A phenylalanine on one strand of the target, a nucleoside-diphosphate kinase from Eubacterium, sits in the middle of the site. Hydrophobic side chains from strands and helices surround it, with charged ones toward the edges. The binder is an 80-residue minibinder with two helices.

Target sequence: MQSYCFIIFKPDALERHLVGPILKDFKEGGFIIELFDLREVTPELILEHYEEVIQKLGEDFKKQVLDYFVGKTMIPVIIAQEGPDAIANARKLVGNTDPSKAGEDTIRGYYGVDSLAAADAEGRIAKNLIHCCDSEGAFKRESRLWFDADVFNPDEMMEG

Starting design: SNRERELERQLREAEREYAALMAQVKKIFDQLREVKRAGPSPANDKRREALLREKARVDGKAYVVMLRIVDLFLELKAMQ

Modelled complex:
């Protein structure tokens, strides 16, 4: 029985040519890559993706999101793993949101070069390579946002 | 440029290959749902295992094509 997780490669991962190496880490961690797309980021798309965080952090964060992401390409990916814990396991593999605090055996710890402190001091988004959904509800909401319903329907995939 | 046009052609070919592999995966998922609805039995378990083996083979091909698509895209972006 498989479970699923939604991840997105962020612009810094693409620019540093880390998509391939990171996908290999997921495969070695027992994940299957089910679907991906190459998406140009529009203001509407990224503001909807970050809606809850923007409500919490306010207009400075909203500006930072728009400044960094709009016009870039990101790669949404559906990954699967045998067993019920794909989201928890993917989050463990990705590591702490702050790369400077992430363990060396995690994606953000091994590849990351930024920190929340540096980003805060410079008034910008921290560059942390990859987004990982944090719940089944987030999986459904985010996958519907980033993929066409004709291509991927999370309700059908999670019926197993 | 001629190089840019060749990379664009290769990207379109890889994207078509990926789409075809995803269509195969969708058919396999449909068949797996049919086996699940039929319930557990030795015959259904054997069919499920065969479908999962075929899906693993298609997934492996799709992974290689995905890496190729990403590499072609990044090379094109570097030229633009």
């Amino acid at each position: 029985m498989q479970s699923y997780c939604f991840i997105i490669f962020k612009p810094d991962a693409l620019e540093r040519h880390l998509v391939g190496p990171i996908l290999k880490d997921f495969k070695e961690g027992g994940f299957i890559i089910e679907l991906f797309d190459l998406r140009e980021v529009t203001p509407e798309l990224i503001l909807e993706h970050y809606e809850e965080v923007i409500q919490k952090l306010g207009e400075d964060f909203k500006k930072q999101v728009l400044d960094y992401f709009v016009g870039k390409t990101m790669i949404p990916v559906i990954i699967a793993q045998e067993g019920p814990d794909a989201i928890a396991n993917a989050r463990k593999l990705v590591g702490n949101t702050d790369p400077s605090k992430a363990g060396e055996d995690t994606i953000r710890g091994y590849y990351g070069v930024d920190s929340l402190a540096a980003a805060d001091a410079e008034g910008r988004i921290a560059k942390n390579l990859i987004h990982c959904c944090d719940s089944e509800g987030a999986f459904k909401r985010e996958s519907r946002l980033w993929f066409d319903a004709d291509v991927f329907n999370p309700d059908e995939m999670m019926e197993g | 440029s001629n190089r840019e046009r060749e990379l664009e052609r290769q990207l379109r070919e890889a994207e078509r290959e990926y789409a075809a592999l995803m269509a195969q995966v969708k058919k396999i998922f449909d068949q797996l749902r049919e086996v699940k609805r039929a319930g557990p039995s030795p015959a259904n378990d054997k069919r499920r295992e065969a479908l999962l083996r075929e899906k693993a083979r298609v997934d492996g091909k799709a992974y290689v094509v995905m890496l190729r698509i990403v590499d072609l895209f990044l090379e094109l972006k570097a030229m633009q």

All structures and binding outcomes here are predictions from a modelled interface, and none is measured.

That phenylalanine is target F36, and the starting design meets it with Y18 from helix 1 and M66 and I69 from helix 2. Further along helix 2, binder V70, F73 and L74 cover a largely hydrophobic stretch of the target. Each round mutates the reference, meaning the best design so far, and is compared with it.

## Round 1: V25I

The V25I variant's engagement with the target likely fades sharply. Neither valine nor isoleucine at this helix 1 position keeps a consistent contact with the target. Elsewhere, binder Y18 loses its hydrogen bond to the backbone of target F36, and binder M22 leaves target L35. The extra methyl group may disturb how helix 1 sits. The starting design remains the reference.

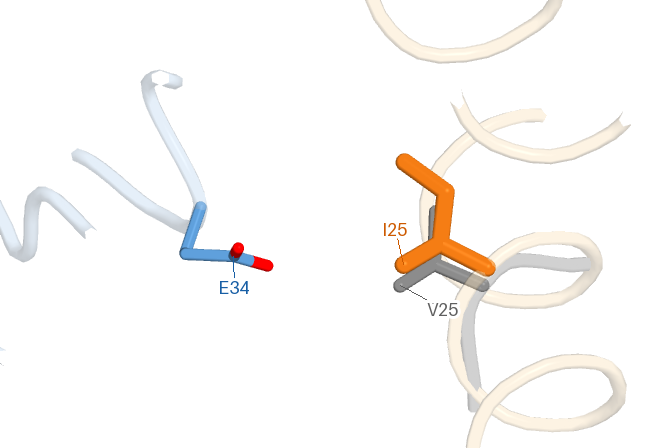
V25I near target E34, with the old side chain in gray, the new one in orange and target residues in blue. Each close-up shows one of several predicted models, with close polar atoms joined by dashes; the description keeps to bonds found in a majority of the models.

## Round 2: Y18E, K55F, L67M

The predicted outcome of Y18E, K55F and L67M together is a large loss. In the reference, binder Y18 holds target F36 by both ring and hydroxyl, binder K55 forms a salt bridge with target E34, and binder L67 grazes target G20 and L23. The variant cannot be placed reliably on the target, so its contacts are unknown and no single mutation can be blamed. None is kept.

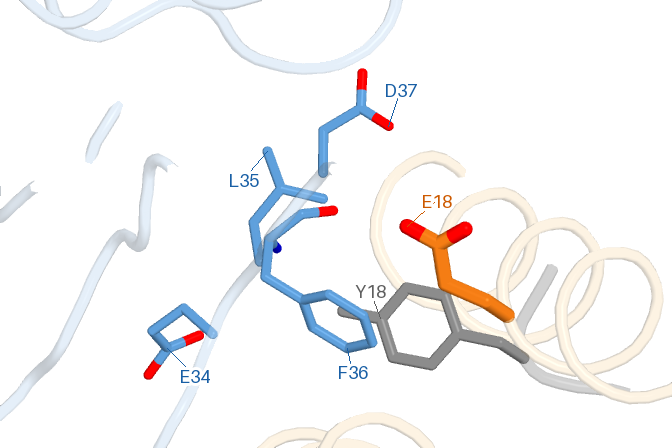
Y18E beside target E34, L35, F36 and D37.

## Round 3: D59Y

Due to D59Y, the modelled interaction is undermined. Binder D59, on helix 2, lies against target I32 and close to the like charge of target E34, so removing its charge looks attractive. The tyrosine instead reaches target L35 and F36, and the binder moves. Binder Y63 trades target K27 and I33 for F36, and binder M22 loses target L35. The ring's bulk may cost more than relief from repulsion gains, and D59 stays.

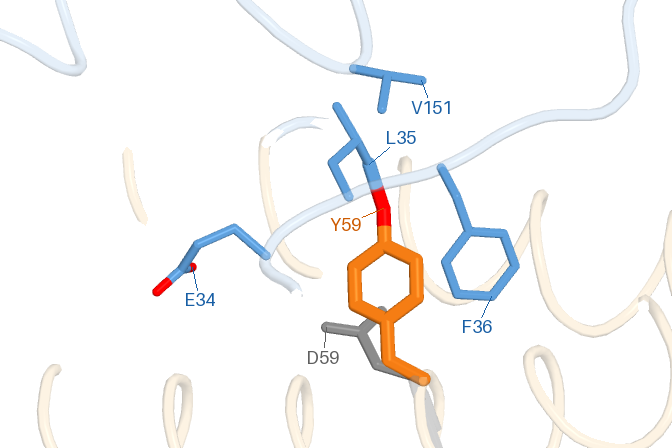
D59Y with target E34, L35, F36 and V151, the old binder overlaid on the new pose.

## Round 4: S1G

The S1G variant's engagement with the target likely weakens. Position 1 is the binder's amino-terminal tip, where neither residue has a lasting contact with the target. The contacts offer no explanation, and the reference is unchanged.

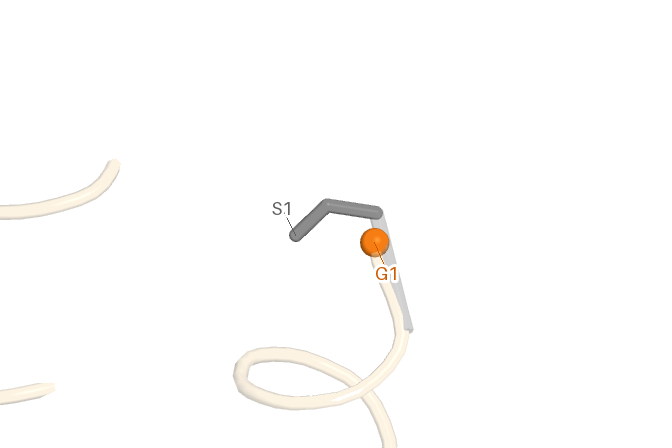
S1G, with no target residue near enough to draw.

## Round 5: L74S

For target engagement, L74S is computed to be a loss. Binder L74, late in helix 2, rests against target L14 and H17. Serine replaces that packing with a hydrogen bond to the backbone of target L14. The binder repositions, with its M22 leaving target L35 and its Y63 leaving target K27. A small polar group seems a poor exchange for leucine's nonpolar surface, so L74 is retained.

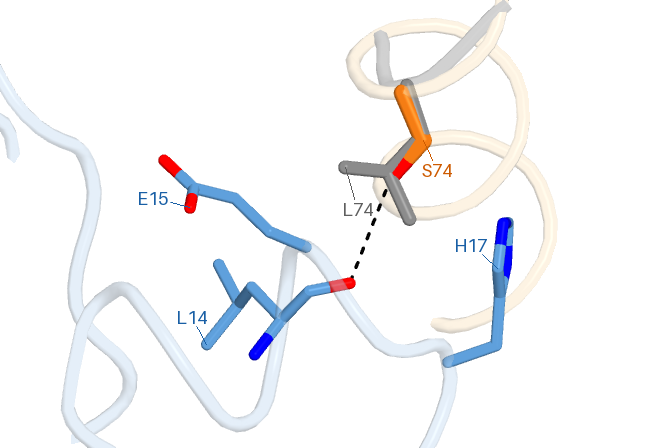
L74S with target L14, E15 and H17, the old binder superposed on the new pose.

## Round 6: L67A

With L67A, the predicted interaction is weakened. The helix 2 leucine only brushes target G20 and L23, and alanine loses even that. Binder Y18's hydrogen bond to target F36 and binder M22's contact with target L35 also go. A peripheral side chain may thus help seat the whole binder, and the leucine stays.

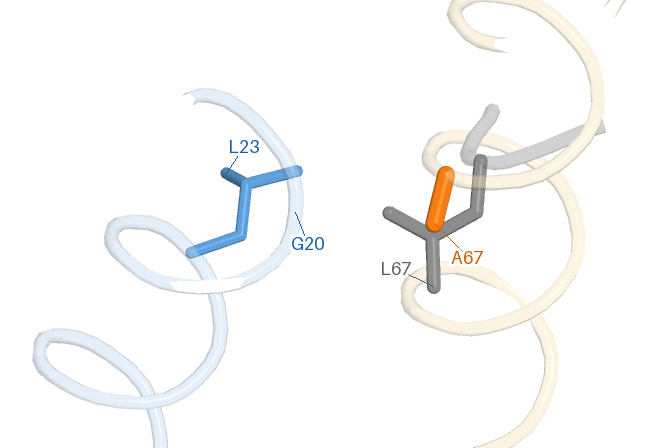
L67A opposite target G20 and L23.

## Round 7: I69Y

The I69Y variant's engagement with the target likely drops steeply. Binder I69 lies against target F36, whereas the tyrosine meets target L38 instead. The longer, flat side chain probably cannot fill the space beside the central phenylalanine as compact isoleucine does. The mutation is dropped.

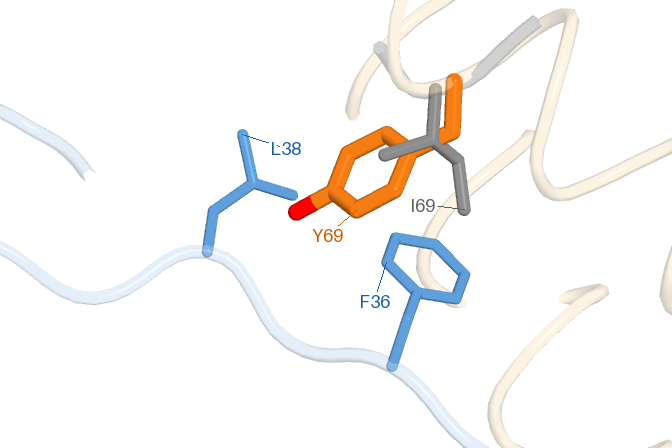
I69Y beside target F36 and L38.

## Round 8: K36R

The modelled outcome of K36R is a large loss. Binder K36, on helix 1, makes only glancing contact with E159 near the target's carboxyl terminus. Arginine preserves the positive charge, yet the variant has no dependable placement on the target. So light a contact does not account for so large an effect. Lysine remains.

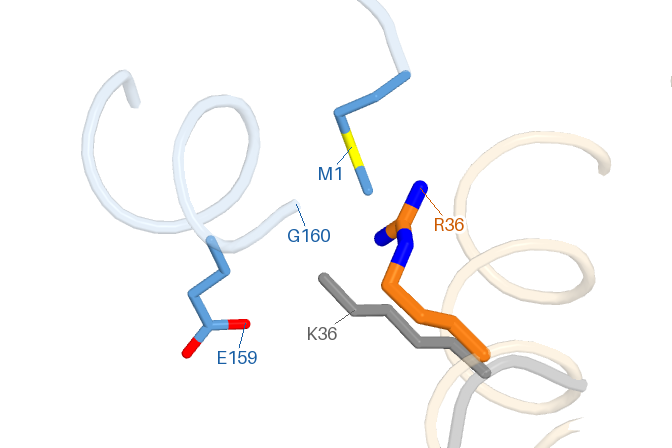
K36R with target M1, E159 and G160, the variant overlaid on the earlier design's pose.

## Round 9: K55E

Due to K55E, the predicted interaction is badly undermined. The salt bridge from helix 2 to target E34 disappears, and the glutamate merely skims target I32. Binder Y18's hydrogen bond to target F36 and binder M22's contact with target L35 are lost too. With binder D59 already near target E34, another acid probably turns local attraction into repulsion. K55 is kept.

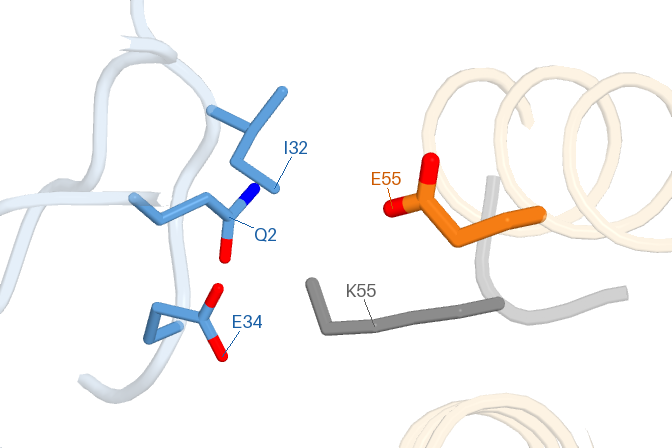
K55E near target Q2, I32 and E34.

## Round 10: M22F, D59P, V70E

With M22F, D59P and V70E, engagement with the target likely falls sharply. The original binder residues meet target L35, I32 and the V19 and I75 pair, respectively, but the variant yields no trustworthy arrangement. Proline can disrupt a helix, glutamate is costly to bury among hydrophobic residues, and phenylalanine is stiffer than methionine. Any of these could contribute, and all are discarded.

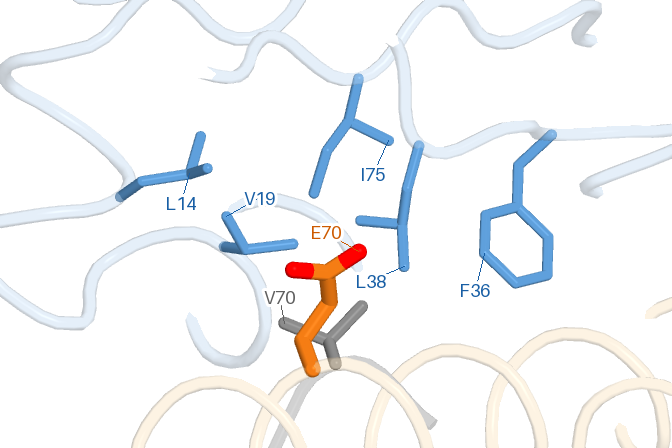
V70E among target L14, V19, F36, L38 and I75, the variant superposed on the earlier design's pose.

## Round 11: M66Y, I69E, F73V

The expected outcome of M66Y, I69E and F73V is a loss. In the reference, binder M66 meets target L23 and F36, binder I69 meets target F36, and binder F73 covers target L38 and T73. The variant docks differently. Its Y66 lies against target L14 and T73 and hydrogen-bonds to the latter's backbone, while its E69 and V73 find no regular partner. Reshaping this hydrophobic face probably removes the original fit, though the mutations cannot be separated. The reference stands.

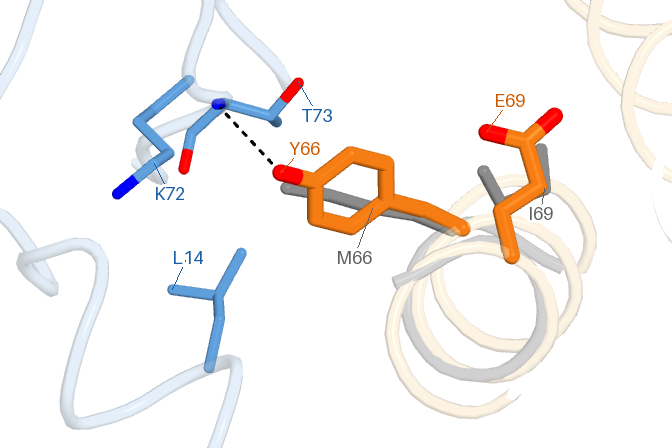
M66Y and I69E with target L14, K72 and T73, the old binder overlaid on the new pose.

## Round 12: K55Q

Due to K55Q, the computed interaction is weakened. Neutral glutamine gives up the salt bridge to target E34 and gains no lasting contact. The penalty is milder than with glutamate, suggesting that position 55 prefers positive to neutral, and neutral to negative. Lysine stays.

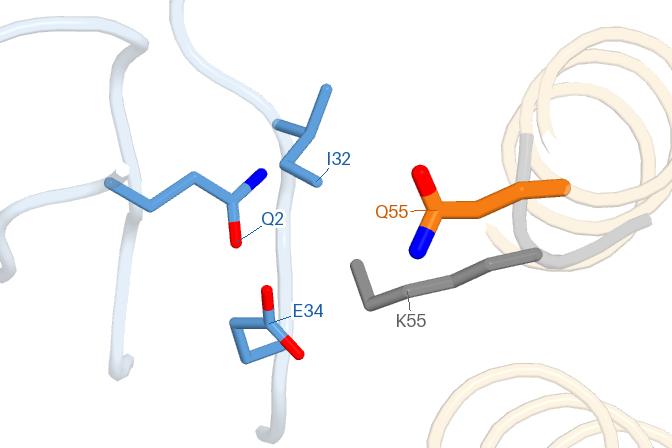
K55Q near target Q2, I32 and E34.

## Round 13: M22R

The M22R variant's engagement with the target likely fades. Binder M22 lies against target L35, while arginine hydrogen-bonds to the backbone of target F36 and forms a salt bridge with target D37. The binder slides, its Y18 leaves target F36 for D37, and its K55 loses the salt bridge to target E34. The new polar contacts apparently fail to repay those they displace. M22 is retained.

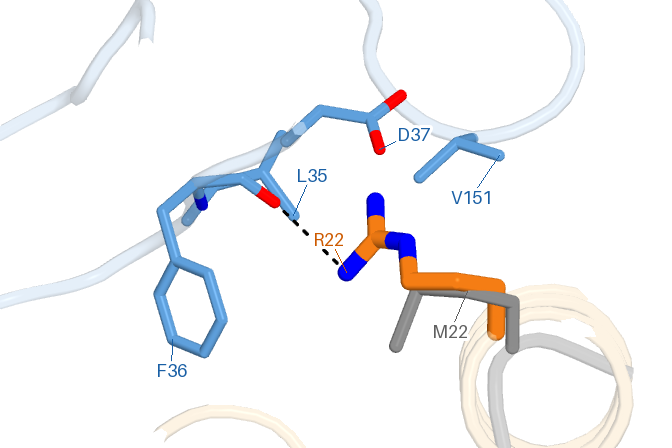
M22R with target L35, F36, D37 and V151, the old binder superposed on the new pose.

## Round 14: Y18F, K55N, D59E

Together, Y18F, K55N and D59E bring a large predicted loss. They remove the binder hydroxyl that bonds to target F36, remove the charge paired with target E34, and lengthen the acid near that same glutamate. No reliable docking emerges. Losing the lysine is a plausible contributor given round 12, but its share is unknown. None is carried forward.

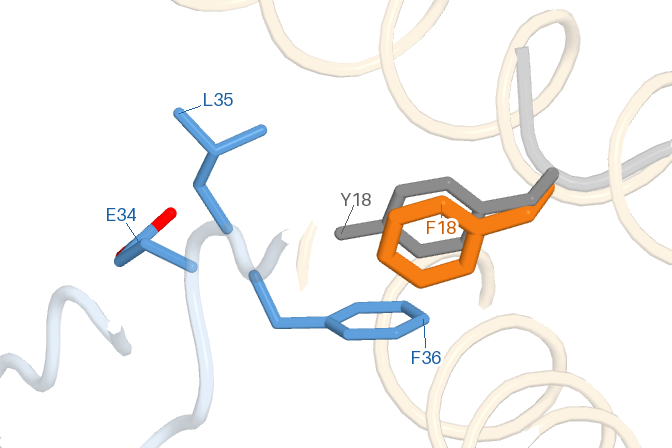
Y18F beside target E34, L35 and F36, the variant overlaid on the earlier design's pose.

## Round 15: Y18G

Due to Y18G, the modelled interaction is reinforced. Glycine gives up both the ring contact and the backbone hydrogen bond with target F36. Binder M22 now reaches F36, binder V25 meets target L35, and binder K55 gains a hydrogen bond to target Q2, although binder V70 loses target I75. Removing the ring may let helix 1 settle against the strand, so even a well-connected residue can be dispensable. This variant becomes the reference.

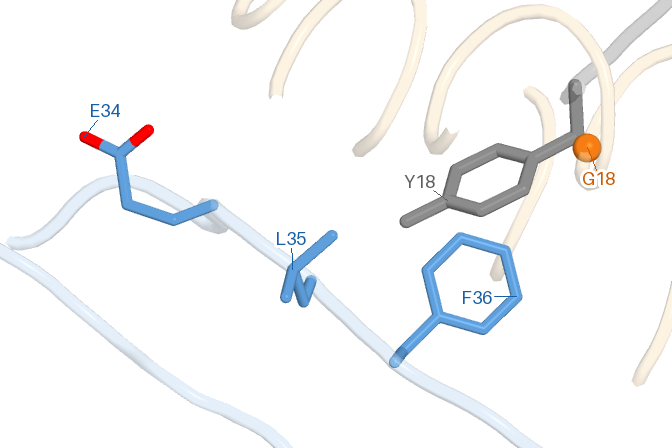
Y18G beside target E34, L35 and F36.

## Round 16: S1G, G18Y, M66I

With S1G, G18Y and M66I, engagement with the target likely intensifies. Binder G1 remains out of contact. The restored Y18 regains its packing and hydrogen bond with target F36, and the contacts gained in round 15 disappear. Binder M66, which in the reference reaches target F9, L23, I33, F36 and V77, gives way to an isoleucine concentrated on I33 and F36.

Since S1G alone scores poorly and glycine earlier outdoes tyrosine at position 18, M66I is the likeliest source of the gain, perhaps through a more rigid fit. No variant isolates it, however, and the combination may matter. All three mutations enter the new reference.

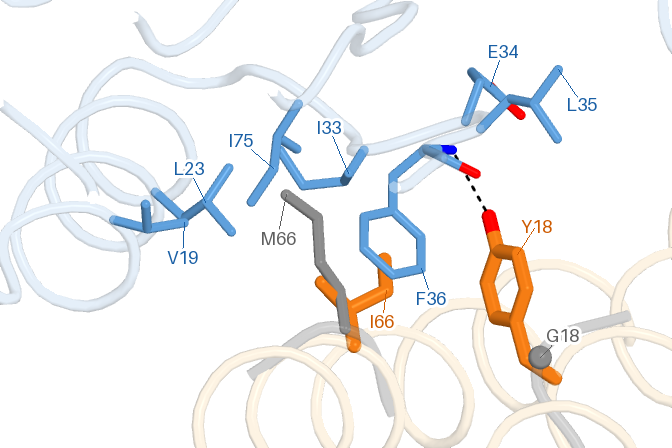
M66I and G18Y with target V19, L23, I33, E34, L35, F36 and I75.

## Round 17: F29L, R33K, Y63L

The predicted outcome of F29L, R33K and Y63L is a large loss. Binder F29 rests on target M157, whereas leucine only grazes target L35 and V151. Binder position 33 stays marginal, near target E156. At binder position 63, leucine meets target L23 and F36 in place of tyrosine's partner, K27. The binder moves, pulling its Y18 off target F36 and its M22 off target L35. The aromatic rings may brace the edges of the interface, but neither is tested alone. The reference holds.

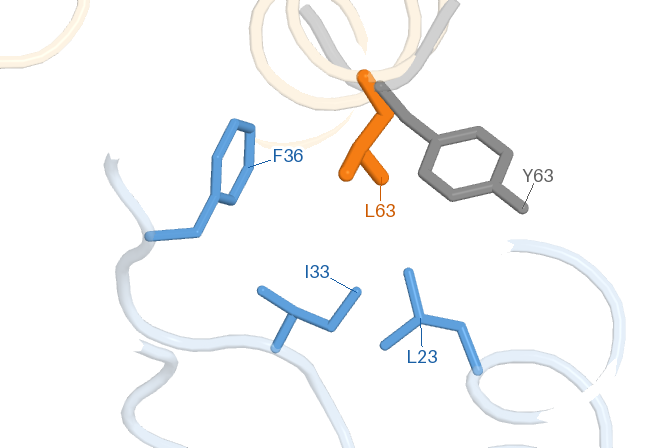
Y63L with target L23, I33 and F36, the old binder overlaid on the new pose.

## Round 18: L74F

Due to L74F, the computed interaction is severely undermined. Phenylalanine keeps leucine's partners, target L14 and H17, and adds E15. Elsewhere, binder Y63 gains target I33, but binder K36 loses its hydrogen bond to the backbone of target G160, and binder I69 loses target L38. Taken with L74S, this suggests a spot that suits a medium-sized aliphatic side chain. L74 stays.

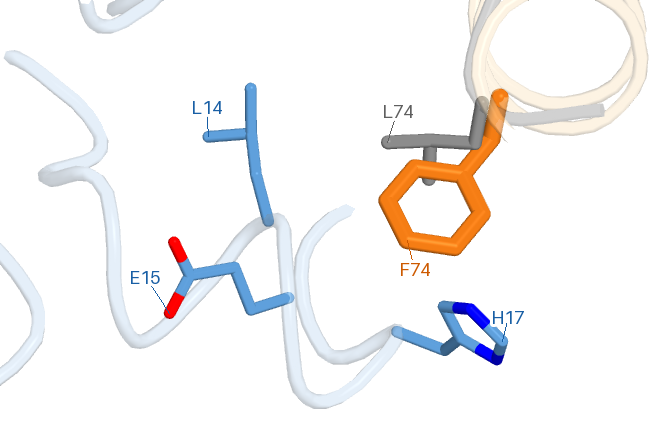
L74F against target L14, E15 and H17.

## The resulting design

The best design overall comes from round 16 and differs from the start only by S1G and M66I. It is predicted to bind far better than the start, and its interface is modelled with confidence.

Final design: GNRERELERQLREAEREYAALMAQVKKIFDQLREVKRAGPSPANDKRREALLREKARVDGKAYVVILRIVDLFLELKAMQ

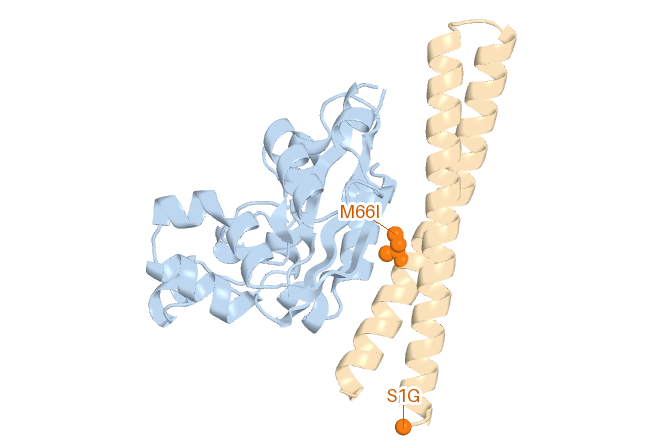
The whole final complex, with the target in pale blue, the binder in pale orange and side chains that differ from the start as orange spheres.

## What this target wants

The predictions favor a hydrophobic helix 2 face built around target F36. Compact, branched binder residues I66, I69 and V70 surround that ring and extend to target I33, L38, V19 and I75. Binder F73 covers target L38 and T73, and leucine suits binder position 74 against target L14 and H17 better than serine or phenylalanine does.

At the margins, they favor a positive charge at binder 55 opposite target E34, methionine at binder 22 against target L35, and lysine at binder 36 by the target's carboxyl terminus. The best design also keeps aromatics at binder 29 and 63, facing target M157 and K27, though the evidence for these comes from combined mutations. Binder 18 depends on context: tyrosine bonds to the backbone of target F36 in the best design, yet glycine does better in the starting sequence.

The predictions disfavor bulky rings at binder 59, 69 and 74, an acid at 55, and trading hydrophobic packing for polar contacts that move the binder. They also favor leaving binder V25 and L67 alone, since residues with little or no target contact can still influence how the interface sits.